# Side-chain replacements in a minibinder against a DUF4935 domain-containing protein

The target is a DUF4935 domain-containing protein from an Anaerolineae bacterium.

Target sequence: MIKVFIDTSALFAAIYSSSGSARDLLRLRALGKVSLLISQLVVEETERNLRKKASDKLAAYQSLITSTAFTIVPDPSKEQVVAALAYTAFKDAPIIAAAIAAEADYVATYDRKDLLDKPEVARNSRLKIVTPDVVVAAVVAEDEDTEE

Starting binder sequence: GVEEAIEEIEELIEEGYSSIAALRLAMTYVEEKSPEEVVEFMRELFERDEEAFERFLERLREGERRGIDARYVAAKHLVEVLLP

Backbone model:
Amino acid sequence: MIKVFIDTSALFAAIYSSSGSARDLLRLRALGKVSLLISQLVVEETERNLRKKASDKLAAYQSLITSTAFTIVPDPSKEQVVAALAYTAFKDAPIIAAAIAAEADYVATYDRKDLLDKPEVARNSRLKIVTPDVVVAAVVAEDEDTEE
Amino acid sequence: GVEEAIEEIEELIEEGYSSIAALRLAMTYVEEKSPEEVVEFMRELFERDEEAFERFLERLREGERRGIDARYVAAKHLVEVLLP
């Protein structure tokens, strides 16, 4: 089963819209077609940002976390963060370290500048760093092959 | 600024969030700083705690020998000083 690590940007997209590829990932998880991984760091950071900047979305977020069968993965060690610093943008090292430690196949993100447009991050982490729509397409393609 | 960074990180710690979350927050405050700006930020932050600033400088030198980003050294030091 494809394992997808959800970063804060993709999680925000799923909170702010009931449609789109980030929500489609949640629907695929509900159908048992994908494994969605999220670290405690991402859960906490998203909650704190919503509490401070968009408190009216906090209840929807809490409901989404409760109802979506995310696999909550351990936060990375500080040593794992240091290792990721070698090839990530500074602020992304904890997120990438978490995804590696969780053994994800994909990172679903909307961060173009520091993740999507930086192939050295994907290459050095051995993660497939893509937008949610690319993940949805990969999961759908795998499902069609299996049903054959 | 310095005051906002201390207050926000302390608040996060008091709310019971993880040390990695505190580290990530501290990293955002130093992300755009040059090595010289990092030292000035930490000097201002610890202006009334000379011992903590001297420990930071020692850790900074050690990190340089190991090739560790000065901003990371500062963020980690700040979290460690603020943890209970």

All structures and binding effects described here come from prediction and scoring of the complexes, not from measurement.

## Round 1: L12A

Binder L12, in helix 1, packs against target R48. With alanine there, predicted binding is improved, and the variant becomes the working design. A12 only grazes R48, but binder Y17 gains a hydrogen bond to the backbone of target E44, and binder A21 now meets target L41. Removing bulk may let these neighbors settle closer.

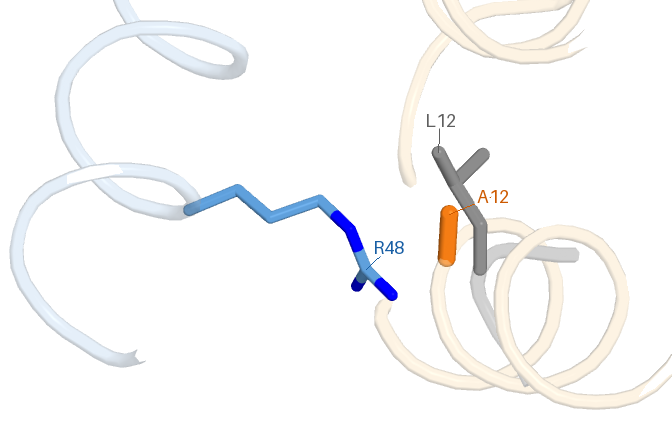
L12A beside target R48, with the old side chain in gray, the new one in orange and target residues in blue. In every panel, a dashed line is a polar contact in that particular model; the text counts only contacts that most of the models share.

## Round 2: E15D

E15, also in binder helix 1, forms a salt bridge with target R48. Predicted binding is essentially unchanged by the replacement, which is not adopted. The shorter aspartate hardly reaches R48, so this bridge appears dispensable, perhaps because binder E8 and E11 also pair with that arginine.

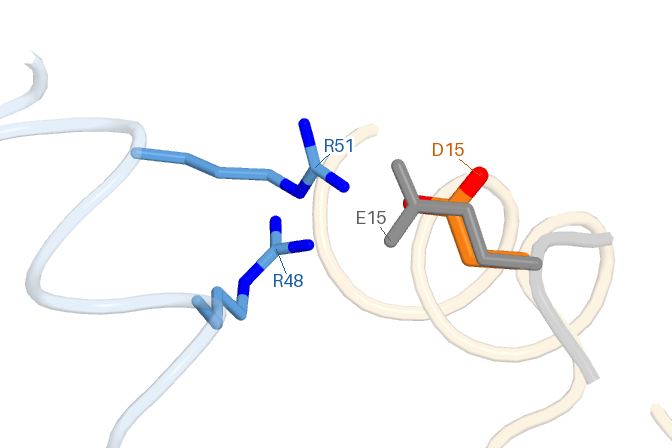
E15D with target R48 and R51.

## Round 3: E8V/E15I

In binder helix 1, E8 pairs with target R48 and K52 and makes a backbone hydrogen bond with R48, while E15 also pairs with R48. The variant is far inferior by the score and is discarded. It cannot be placed reliably on the target. Hydrophobic side chains probably suit this basic patch poorly, although the effects of the two replacements cannot be separated.

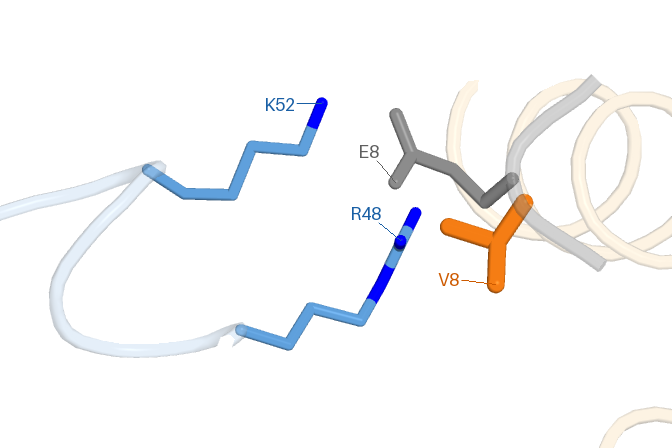
E8V near target R48 and K52, with the variant laid onto the earlier design's pose.

## Round 4: E8N/M27Q

This round neutralizes binder E8, the partner of target R48 and K52, and replaces helix 2 residue M27, which packs against target F90 and P94. Predicted binding is greatly reduced, so the working design stays. The model finds no dependable binding arrangement. Lost charge pairing, a polar amide on a hydrophobic surface, or both could be responsible.

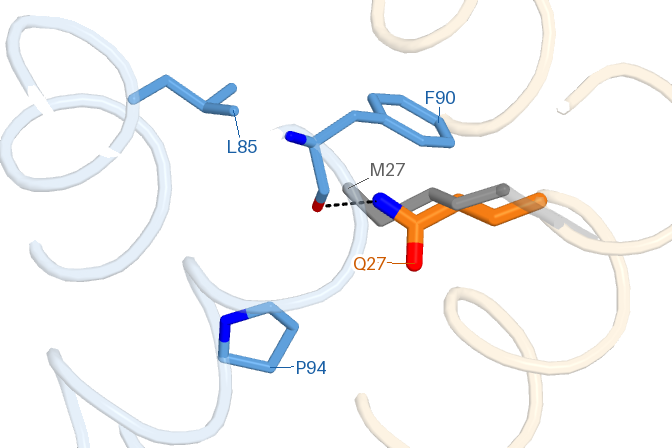
M27Q with target L85, F90 and P94.

## Round 5: L23K/I68V

In the working design, L23 of helix 2 has no consistent target contact, and loop residue I68 only brushes target V82. The pair proves far inferior by the score and is dropped. Its placement is uncertain, and the original contacts do not explain the loss. One possibility is that these residues support the binder's own fold.

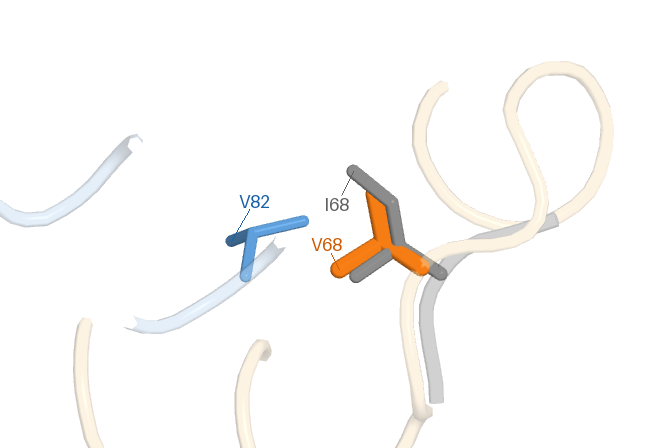
I68V near target V82, with the variant superimposed on the earlier design's pose.

## Round 6: S18K/Y72W

Binder loop residue S18 hydrogen-bonds to target E44 and D75, and Y72 in helix 5 rests on target V82, L85 and F90. Replacing both sharply reduces predicted binding, and neither change is kept. No credible complex emerges. Lysine may fail to reproduce serine's short-range bonds despite its complementary charge, or tryptophan may crowd the hydrophobic patch.

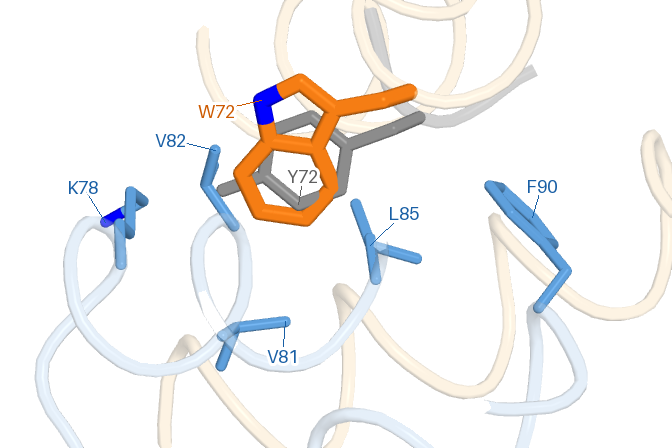
Y72W with target K78, V81, V82, L85 and F90.

## Round 7: E11A/R24L

Binder E11, in helix 1, forms salt bridges with target R48 and K52. R24, in helix 2, lies against target L41, E45, P94 and I95, pairs with E45 and hydrogen-bonds to the backbone of K91. By the score, the variant is far inferior, and it is set aside. Its position on the target is unresolved, plausibly because neither new side chain can make salt bridges or hydrogen bonds.

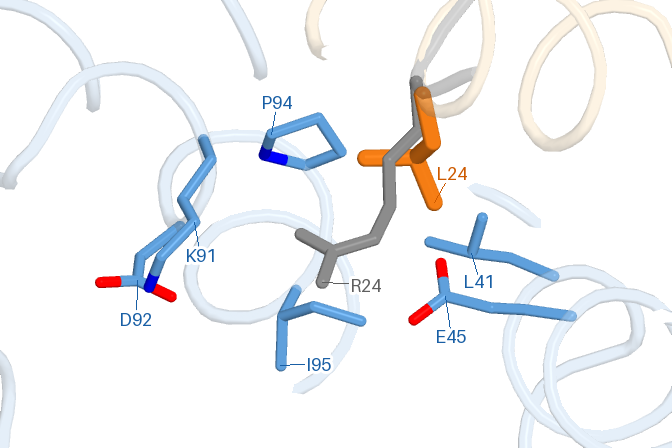
R24L, laid onto the earlier design's pose, with target L41, E45, K91, D92, P94 and I95.

## Round 8: A21N

A21, in binder helix 2, packs against target L41 and E44. Asparagine reduces predicted binding and is not retained. It touches the same residues, but binder Y17 loses its hydrogen bond to the target E44 backbone. The short amide may disturb the adjacent loop without adding a useful interaction.

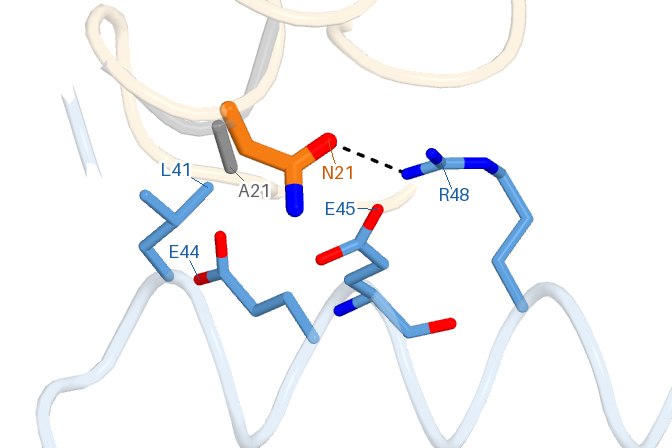
A21N with target L41, E44, E45 and R48.

## Round 9: R24P/E31K

Both positions lie in binder helix 2, where R24 bonds to target E45 and the K91 backbone, and E31 lies against target F90 and K91. A large reduction in predicted binding rules the pair out. The binding geometry is left uncertain. Proline removes arginine's bonding group and may distort the helix, while the new lysine could repel target K91.

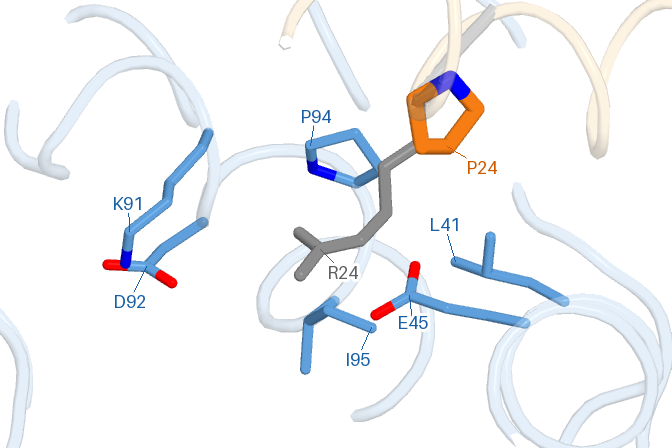
R24P with target L41, E45, K91, D92, P94 and I95, the variant being overlaid on the earlier design's pose.

## Round 10: R71K

Binder R71, in helix 5, packs against target F90. The lysine variant is inferior by the score, leaving the working design as it was. K71 keeps both the positive charge and the F90 contact, so the contacts offer no clear explanation.

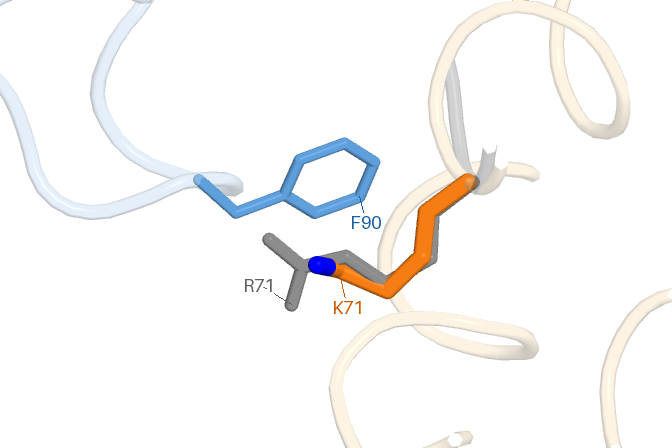
R71K beside target F90.

## Round 11: A12Y/R24L

Binder A12 makes only glancing contact with target R48, whereas R24 bonds to target E45 and the K91 backbone. Predicted binding is again greatly reduced, and the variant is rejected. No trustworthy complex is obtained. R24L is shared with round 7, which casts suspicion on it, but tyrosine also restores bulk where trimming helped in round 1.

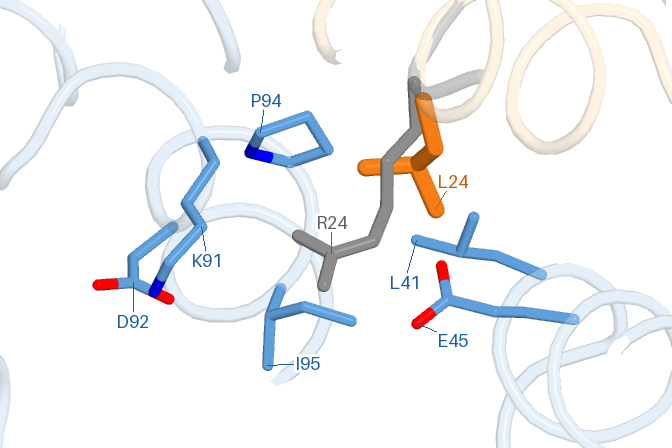
R24L on the earlier design's pose, with target L41, E45, K91, D92, P94 and I95.

## Round 12: Y17W/M27Y

Binder loop residue Y17 packs against target E44 and R48 and hydrogen-bonds to the E44 backbone, while M27 covers target F90 and P94. This combination is far inferior by the score and goes no further. The model cannot settle how it binds. A rigid ring may fit poorly at position 27, though the larger residue at 17 could also contribute.

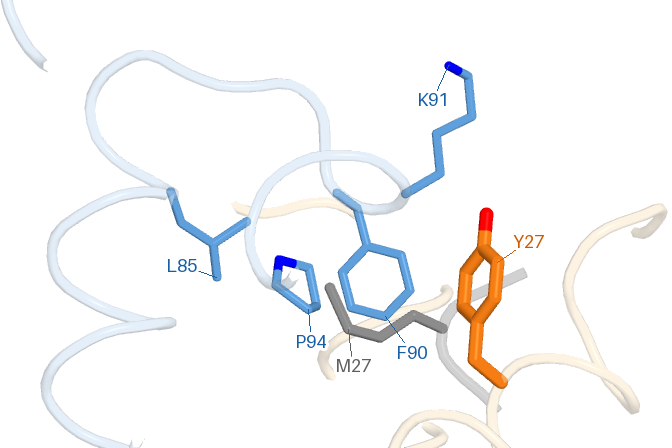
M27Y with target L85, F90, K91 and P94.

## Round 13: Y17W/A21R

Binder Y17, which contacts target E44 and R48, is now replaced together with A21, which contacts target L41 and E44. Predicted binding is reduced, and the working design stands. W17 still packs against E44 and R48, but without the hydrogen bond, and R21 packs only against L41.

Binder I20 gains contact with target K78. However, binder E8 and E11 lose their bridges to target K52 and R48, respectively, and binder S18 loses its backbone bond to target E44. Added bulk, or positive charge near R48, may shift this edge of the interface.

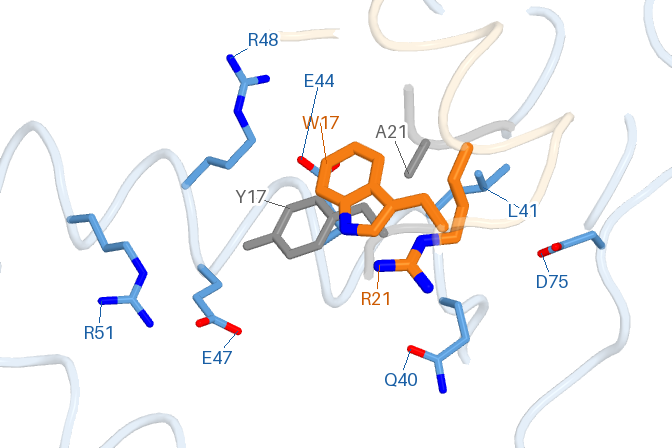
Y17W/A21R with target Q40, L41, E44, E47, R48, R51 and D75.

## Round 14: E31A/R71E

Binder E31 touches target F90 and K91, and binder R71 also touches F90. The variant is far superior by the score and becomes the working design. A31 has no persistent target contact, while E71 stays against F90. Binder R24 gains a salt bridge with target D92 and packing against K91, and binder I20 reaches target P94.

The Y17 bond to target E44, the S18 bond to target D75 and the A21 packing against target L41 are lost. The binder may be reseating toward the target's F90–P94 segment, but neither replacement can be credited alone.

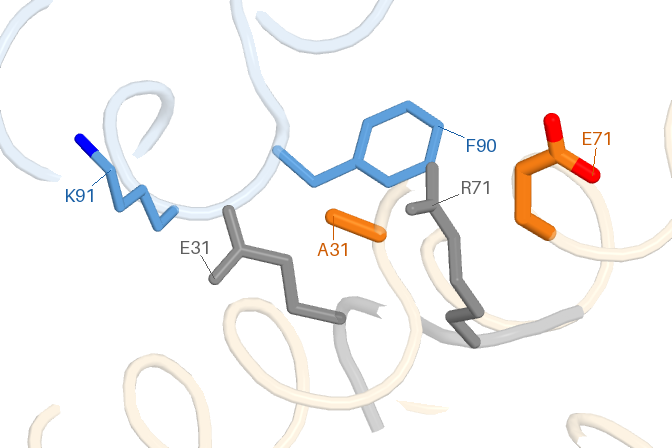
E31A/R71E with target F90 and K91.

## Round 15: R24E

Binder R24 now pairs with target E45 and D92, hydrogen-bonds to the K91 backbone and packs against L41, E45 and K91. Reversing its charge reduces predicted binding, so arginine stays. E24 still touches L41 and K91 but loses those bonds and sits close to the like-charged E45. Binder E11 and E15 also lose their bridges to target R48. This isolated replacement suggests that the acidic site favors a positive partner.

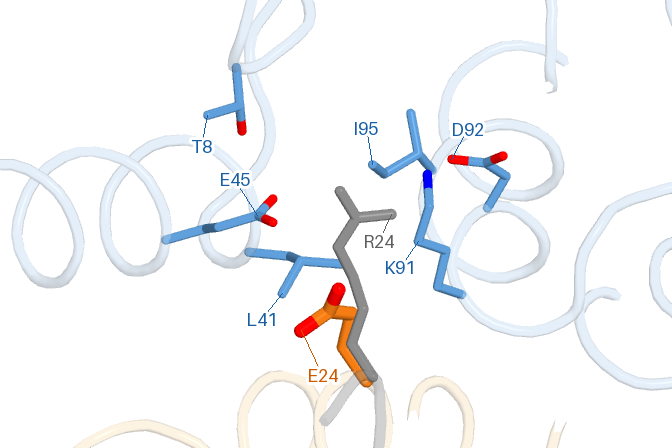
R24E with target T8, L41, E45, K91, D92 and I95.

## Round 16: Y17D/V79L

Binder Y17 lies against target E44 and R48, and V79 in helix 5 fits against target K78, V81 and V82. The result is far inferior by the score and is not carried forward. D17 gives up the R48 contact and brings negative charge near E44, while L79 keeps only V81.

Binder M27 and T28 gain contact with target K91, but binder R24 loses its packing there. Binder E8 also loses its bridge to target R48, and binder A75 leaves target L85. Repulsion and a poorer fit of helix 5 may both contribute.

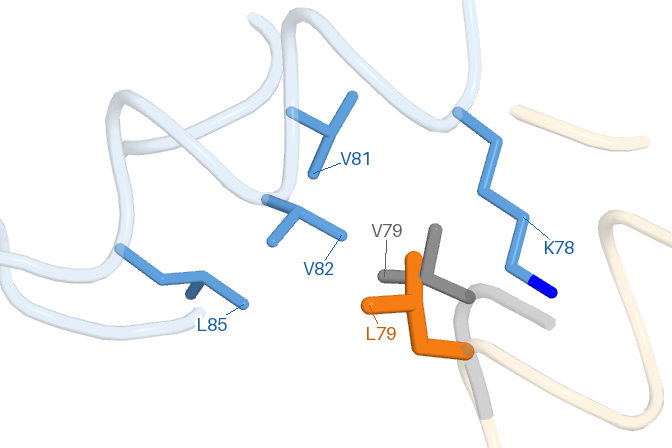
V79L with target K78, V81, V82 and L85.

## Round 17: A21Y/M27L

In the working design, A21 lightly touches target L41 and E44, and M27 packs against target L85 and F90. Together, the replacements improve predicted binding and are adopted. Y21 packs against target L41, E45 and R48 and hydrogen-bonds to R48. L27 keeps L85 and F90 and adds P94, although binder R24 no longer packs against target K91.

Tyrosine may fill this site better than asparagine or arginine did, and leucine matches the hydrophobic surface. Their separate contributions remain unknown.

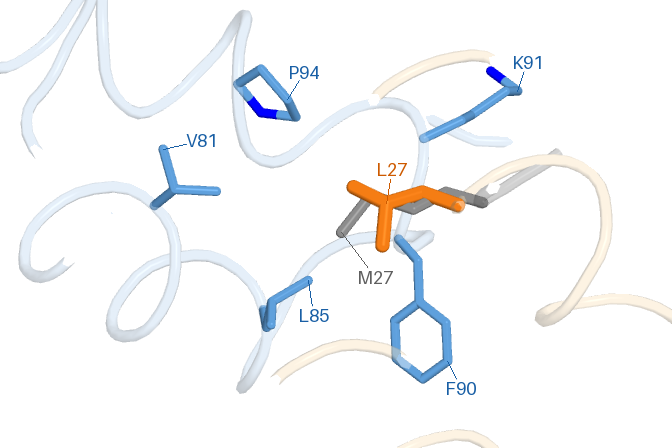
M27L with target V81, L85, F90, K91 and P94.

## The final design

The best design is that of round 17, carrying L12A/A21Y/M27L/E31A/R71E. It is far superior to the starting binder by the score, and its interface is predicted with confidence.

Final binder sequence: GVEEAIEEIEEAIEEGYSSIYALRLALTYVAEKSPEEVVEFMRELFERDEEAFERFLERLREGERRGIDAEYVAAKHLVEVLLP

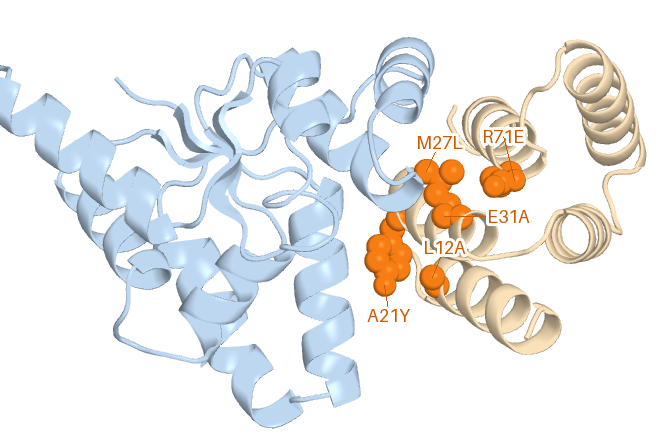
The whole final complex, with the target in pale blue, the binder in pale orange and side chains that differ from the start as orange spheres.

## What the predictions favor against this target

The predictions favor acidic side chains at binder positions 8 and 11, facing target R48 and K52, with a small residue at 12. Position 15 tolerates either glutamate or aspartate. Arginine at 24 complements target E45 and D92 and bonds to the K91 backbone. Nearby, binder Y17, S18, I20 and Y21 supply packing and hydrogen bonds around target L41, E44 and R48.

The target's hydrophobic surface, formed by V81, V82, L85, F90 and P94, is best matched in these models by binder L27, Y72, A75 and V79. Alanine at 31 and glutamate at 71 are favored as a pair.

The single replacements argue against glutamate at 24, asparagine at 21 and lysine at 71. With less certainty, the paired ones argue against neutralizing the helix 1 acids, placing leucine or proline at 24, putting an acid at 17 beside target E44, or using a polar or aromatic residue at 27. Binder L23 and I68 are also best kept, since changing them together greatly reduces predicted binding despite their scant target contact.